Student: A phenylalanine on a loop stands out in this site on the fibronectin type-III domain of mouse Contactin-5. The target is: PPGVVIVEEITESTATLSWSPATDNHSPISSYNLQARSPFSLGWQTVKTVPEVITGDMESAMAVDLNPWVEYEFRVVATNPIGTGDPSIPSRMIRTNEA

The starting antibody Fv is: VH: QVQLPESGPRLVKPSETLSLTCSVSGESIDSDNGWWTWIRQHPGKGLEWIGNIYGSGSTNYSPSLKTRLTISIDTSKNQFYLRLNSATAADTAVYYCARIENSYDSDGILIYTIGVWGQGTTVTVSS VL: DIVMTQSPLSLPVTPGEPASISCRSSQSLLDFDGRSFVDWYLQKPGQSPQLLIYLVSKRASGVPDRFSGSGSGTYFTLKISRVEAEDVGVYYCMQAFQMPPTFGQGTKVEIK

How do they meet?

Tutor: All structures and outcomes here are predicted, and none is measured. Numbering is sequential along each chain, with HC and LC marking the antibody's heavy and light chains. The HC surrounds that phenylalanine, target Phe40, while the LC pairs with the backbone of target Trp44.

Student: What does HC L110Y/Y112T do?

Tutor: It scores level with the start, which remains the reference, our best design so far. In CDR-H3, HC Leu110 packs against target Glu71 and Met93, and HC Tyr112 against target Arg37, Ser38 and Pro39. Both replacements gather on Pro39, with the threonine hydrogen-bonding to its backbone and touching target Leu42. Gains may offset losses.

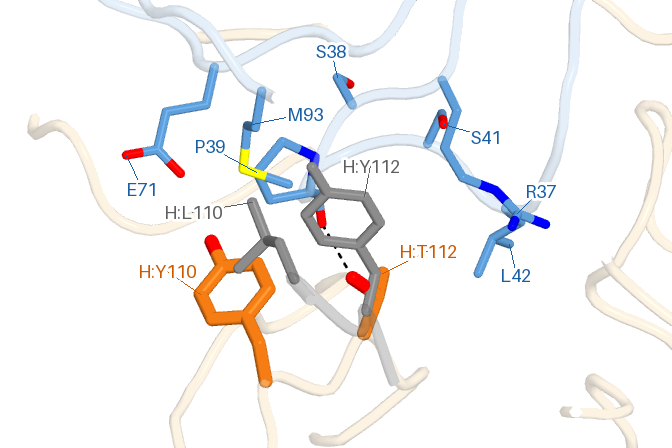
HC L110Y/Y112T near target Pro39 and Glu71, with old side chains gray, new ones orange and target residues blue. The close-ups each come from a single predicted structure, whose polar contacts are dashed; the text counts only contacts that most of the models share.

Student: And HC N60Q/I109N?

Tutor: Predicted affinity is lower, with no reliable pose. HC Asn60 in CDR-H2 hydrogen-bonds to target Gln45 and the Phe40 backbone, whereas HC Ile109 has no steady contact. Glutamine may be too long for those bonds.

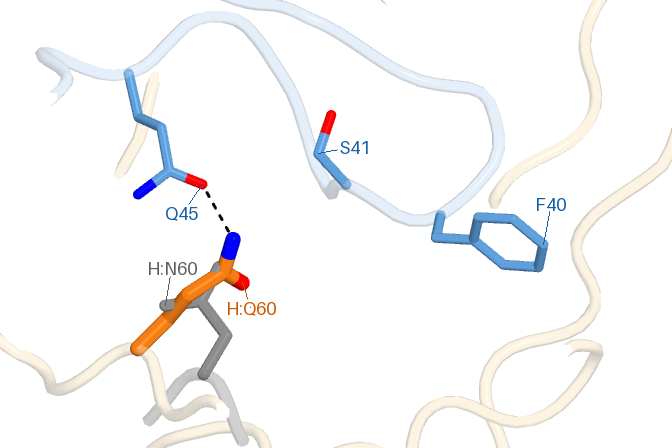
HC N60Q beside target Phe40, Ser41 and Gln45.

Student: What about HC N60Y/LC D31E?

Tutor: It scores below the reference, and its placement is uncertain. Tyrosine might crowd target Phe40, while lengthening LC Asp31 in CDR-L1 might disturb its salt bridge to target Arg75.

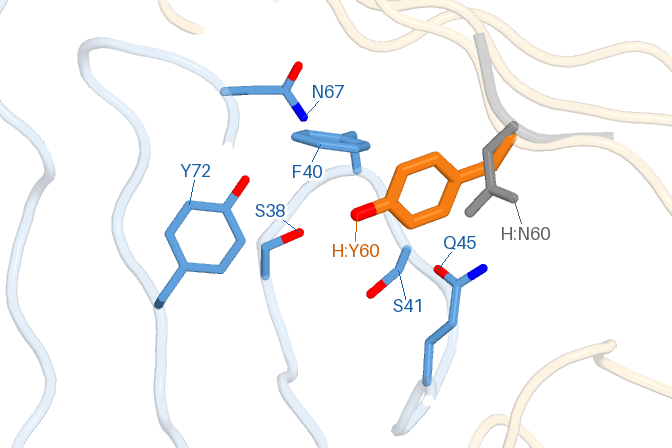
HC N60Y near target Phe40, Gln45 and Asn67.

Student: How does HC S58N/LC A96G fare?

Tutor: Its predicted affinity is lower too. HC Ser58 in CDR-H2 hydrogen-bonds to target Asn67, and LC Ala96 in CDR-L3 grazes target Arg37, Leu42 and Gly43. Without a trustworthy new pose, the cause is unclear.

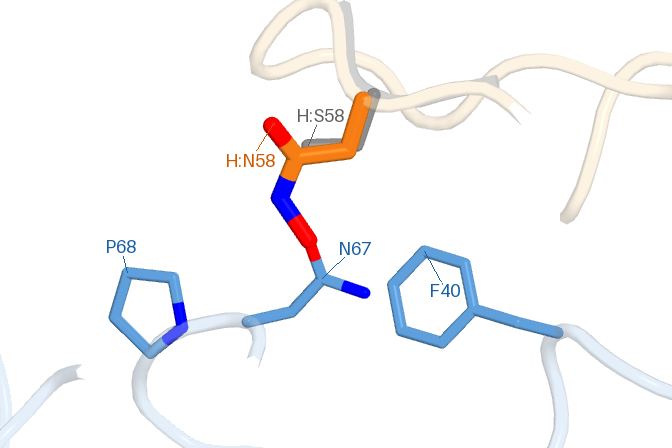
HC S58N beside target Phe40, Asn67 and Pro68.

Student: And LC F32S/Q98L?

Tutor: This design scores above the start and becomes the reference. In CDR-L1, LC Phe32 leans on target Ile89, whereas serine hydrogen-bonds to the target Ser88 backbone. LC Leu98, like the glutamine, only brushes the target. Elsewhere, LC Ala96 gains a backbone hydrogen bond to target Arg37, and LC Arg35 no longer sits near that like charge. A small hydroxyl plausibly suits the Ser88 loop, though neither change is isolated.

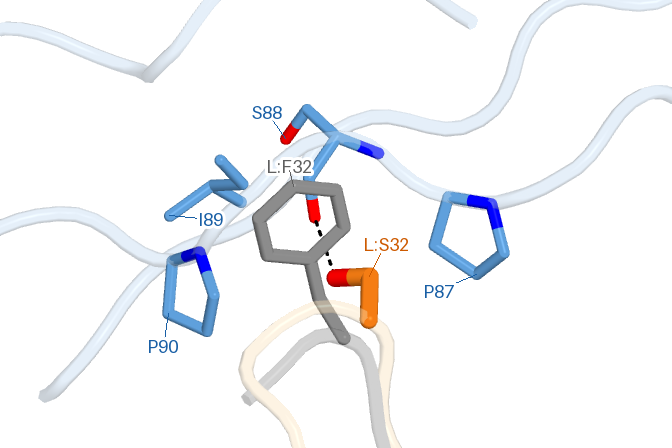
LC F32S beside target Pro87, Ser88, Ile89 and Pro90.

Student: What happens with HC N60V/LC M99W?

Tutor: Predicted affinity is lower. HC Val60 still touches target Phe40 but cannot make asparagine's side-chain hydrogen bonds, a likely cost. In CDR-L3, LC Trp99 keeps methionine's backbone bond to target Trp44 and most of its packing, but loses target Gly43. The LC Ala96 bond also disappears.

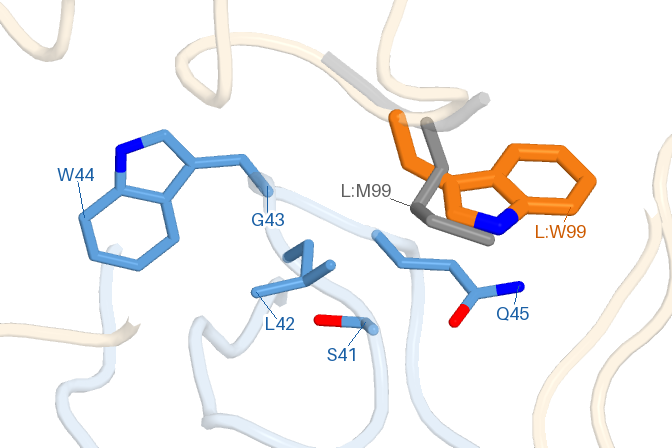
LC M99W near target Ser41, Trp44 and Gln45.

Student: And with HC N102R/LC A96Q?

Tutor: Predicted affinity is higher, so both changes carry forward. HC Asn102 in CDR-H3 hardly reaches target Glu71, but the longer, positive arginine forms a salt bridge with it and rests on target Pro39. LC Gln96 keeps the backbone bond to target Arg37, adds a side-chain bond there and touches target Leu42. Extra reach may help at either position, although LC Arg35 again lies near Arg37.

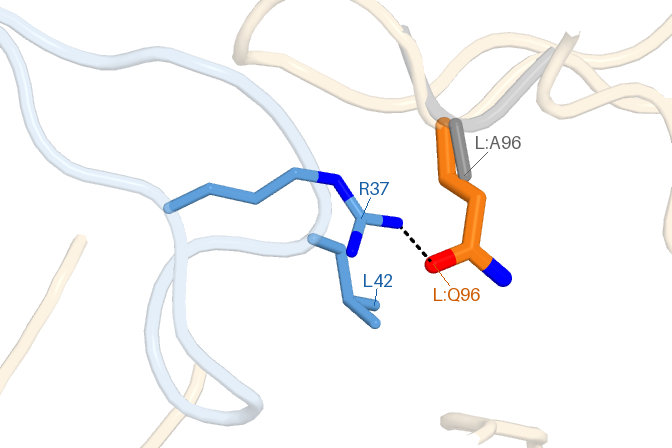
LC A96Q beside target Arg37 and Leu42.

Student: What about HC W35L/Y112F?

Tutor: It scores above the reference and replaces it. In CDR-H1, HC Leu35 keeps tryptophan's packing on target Pro39 and Phe40 but gives up Val70. HC Phe112 retains tyrosine's contacts and adds target Glu71 and Met93, while HC Arg102 gains a bond to the target Trp69 backbone. Dropping the hydroxyl may let the ring settle closer, but the leucine could contribute too.

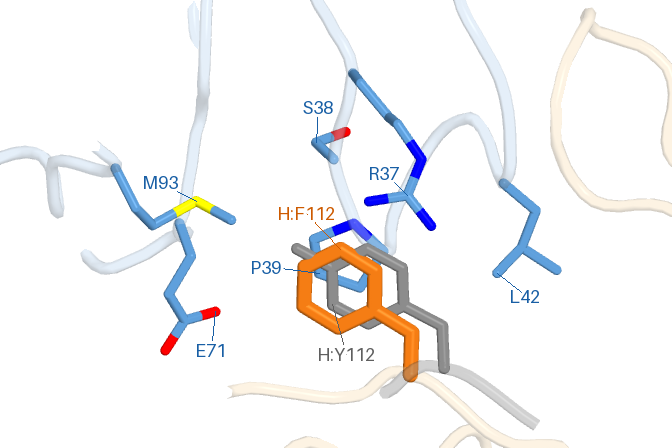
HC Y112F among target Arg37, Pro39, Glu71 and Met93.

Student: How does HC Y54W/S58I do?

Tutor: It scores far below the reference. In CDR-H2, HC Tyr54 packs against target Phe40, Asn67 and Val70 and hydrogen-bonds to the backbone of Pro68 and Trp69; tryptophan keeps only Phe40. HC Ile58 touches Asn67 without serine's hydrogen bond, and the pose shifts. This patch seems to favor hydroxyls over added bulk.

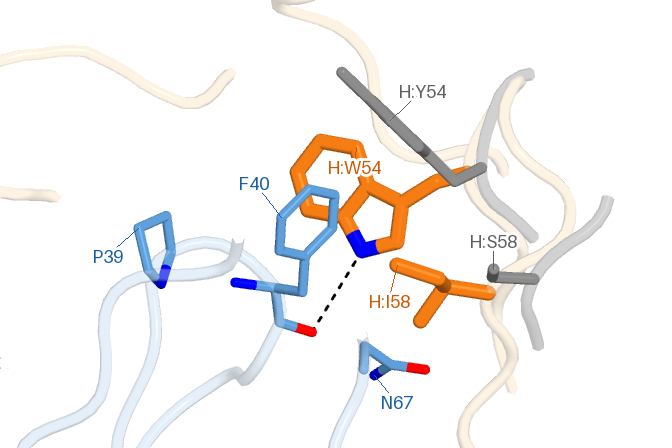
HC Y54W/S58I near target Pro39, Phe40 and Asn67, with the old binder laid onto the new pose.

Student: And HC D32L/R102H?

Tutor: Predicted affinity is much lower. In CDR-H1, HC Leu32 still touches target Trp69 and removes a like charge near target Glu98. However, HC His102 offers Glu71 a hydrogen bond in place of the salt bridge and loses the Trp69 backbone. HC Phe112 also loses Glu71 and Met93. The shorter, mostly neutral histidine is the likelier cause.

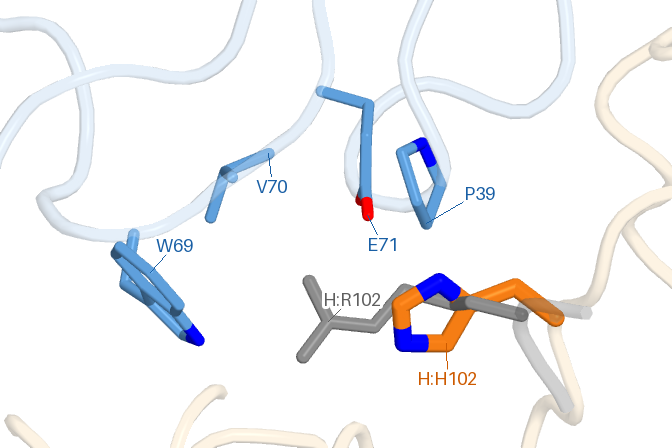
HC R102H beside target Pro39, Trp69 and Glu71.

Student: What comes of HC N60P/LC S32P?

Tutor: The design falls far below the reference. HC Pro60 still contacts target Phe40, and LC Pro32 contacts target Pro87 and Ile89. Gone are asparagine's hydrogen bonds and those serine makes in the reference to the backbone of Pro87 and Ser88. Proline cannot donate such bonds and may also distort the antibody's loops.

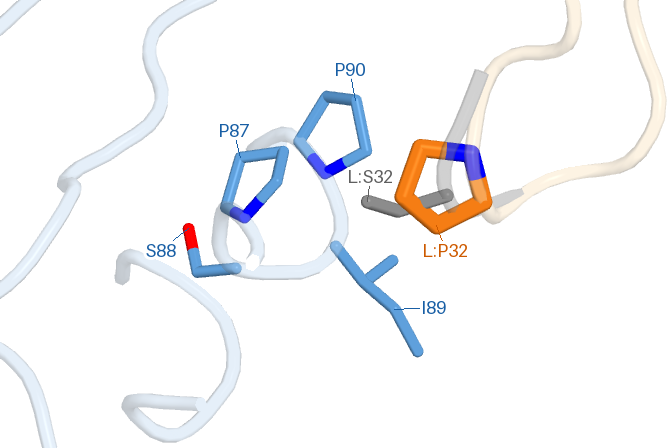
LC S32P beside target Pro87, Ser88 and Ile89.

Student: And LC D33I/Q96N?

Tutor: Here predicted affinity is far lower. In CDR-L1, LC Ile33 removes a like charge near target Glu73 and adds packing on target Ile89, which looks harmless. LC Asn96 keeps target Leu42 but loses glutamine's bonds to target Arg37, suggesting that the shorter amide cannot reach.

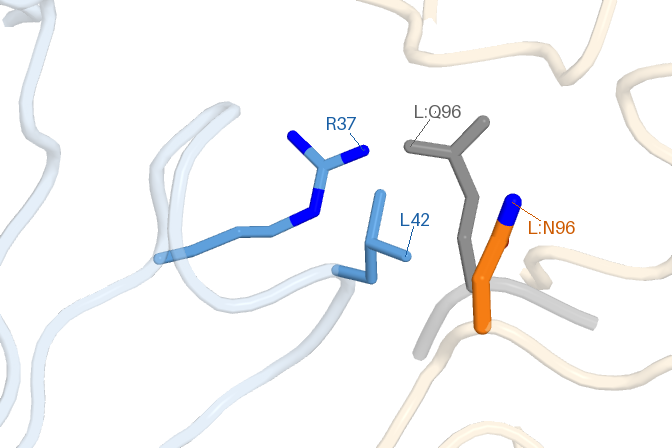
LC Q96N beside target Arg37 and Leu42.

Student: What about HC F112L/LC D31N?

Tutor: That scores far below the reference. HC Leu112 touches target Pro39 and Leu42, abandoning the ring's contacts with Arg37, Ser38, Glu71 and Met93. Neutral LC Asn31 keeps a hydrogen bond to target Trp44 but loses the Arg75 salt bridge. Either loss could be responsible.

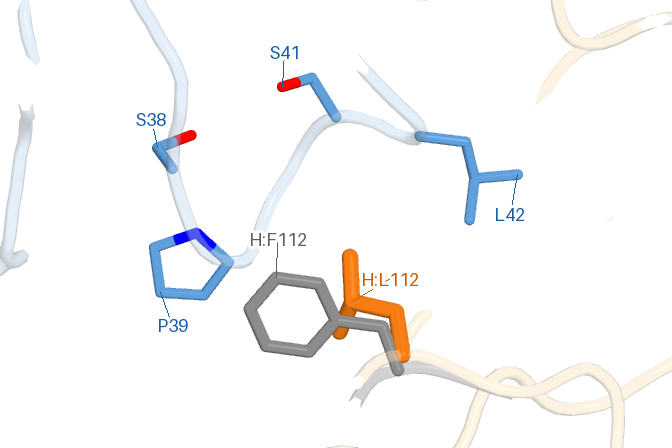
HC F112L near target Pro39 and Leu42, with the old binder laid onto the new pose.

Student: How does LC D31T/F97T fare?

Tutor: Its predicted affinity is much lower, and no dependable pose emerges. In the reference, LC Asp31 and LC Phe97 both lie against target Trp44. Threonines would presumably cover less of that ring and offer no charge to target Arg75.

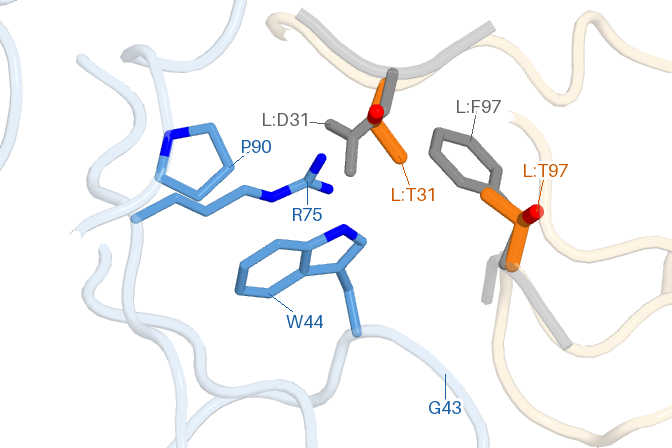
LC D31T/F97T near target Trp44 and Arg75, with the variant laid onto the earlier design's pose.

Student: And HC L110G/LC R35L?

Tutor: It scores below the reference. HC Gly110 gains a backbone bond to target Arg37 but sheds leucine's packing on Glu71 and Met93. In CDR-L1, LC Leu35 has no steady contact, so the salt bridge to target Glu73 goes along with the repulsion from Arg37. LC Gln96 also loses its bonds to Arg37. The losses apparently outweigh the relief.

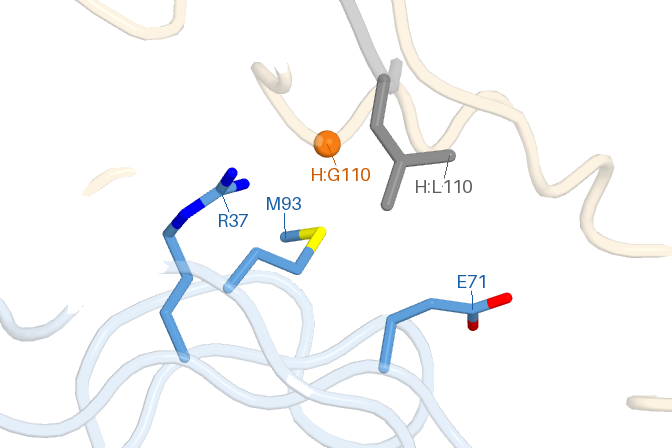
HC L110G near target Arg37, Glu71 and Met93.

Student: Which design is best overall?

Tutor: The one carrying HC W35L/N102R/Y112F and LC F32S/A96Q/Q98L, with a confidently modelled interface and far higher predicted affinity than the start. Its sequence is: VH: QVQLPESGPRLVKPSETLSLTCSVSGESIDSDNGLWTWIRQHPGKGLEWIGNIYGSGSTNYSPSLKTRLTISIDTSKNQFYLRLNSATAADTAVYYCARIERSYDSDGILIFTIGVWGQGTTVTVSS VL: DIVMTQSPLSLPVTPGEPASISCRSSQSLLDSDGRSFVDWYLQKPGQSPQLLIYLVSKRASGVPDRFSGSGSGTYFTLKISRVEAEDVGVYYCMQQFLMPPTFGQGTKVEIK

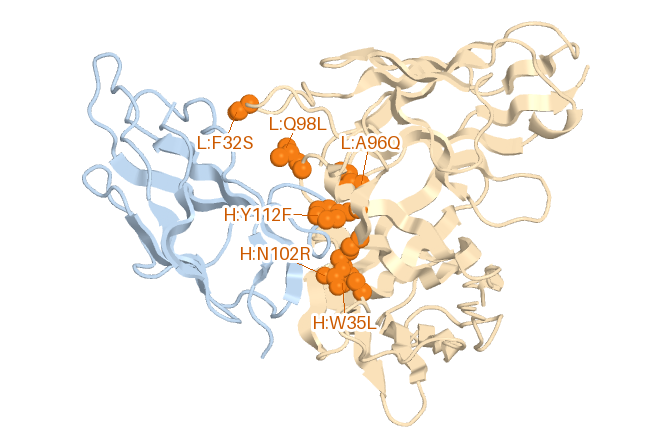
The final complex, target pale blue and binder pale orange, with side chains that differ from the start as orange spheres.

Student: So what does this target want?

Tutor: The predictions favor well-fitted hydrogen bonds around nonpolar packing, though paired changes leave individual roles inferred. Around target Pro39 and Phe40, they favor HC Leu35 and Phe112 for packing, hydroxyls at HC Tyr54 and Ser58, and the short amide of HC Asn60. Target Glu71, Glu73 and Arg75 suit the opposite charges of HC Arg102, LC Arg35 and LC Asp31, respectively. Target Arg37 suits the long amide of LC Gln96, Trp44 the ring of LC Phe97, and the Ser88 loop the small hydroxyl of LC Ser32. They disfavor trading these hydrogen bonds for bulk or proline, shortening the side chains that reach charged partners, and sacrificing a salt bridge to relieve a repulsion.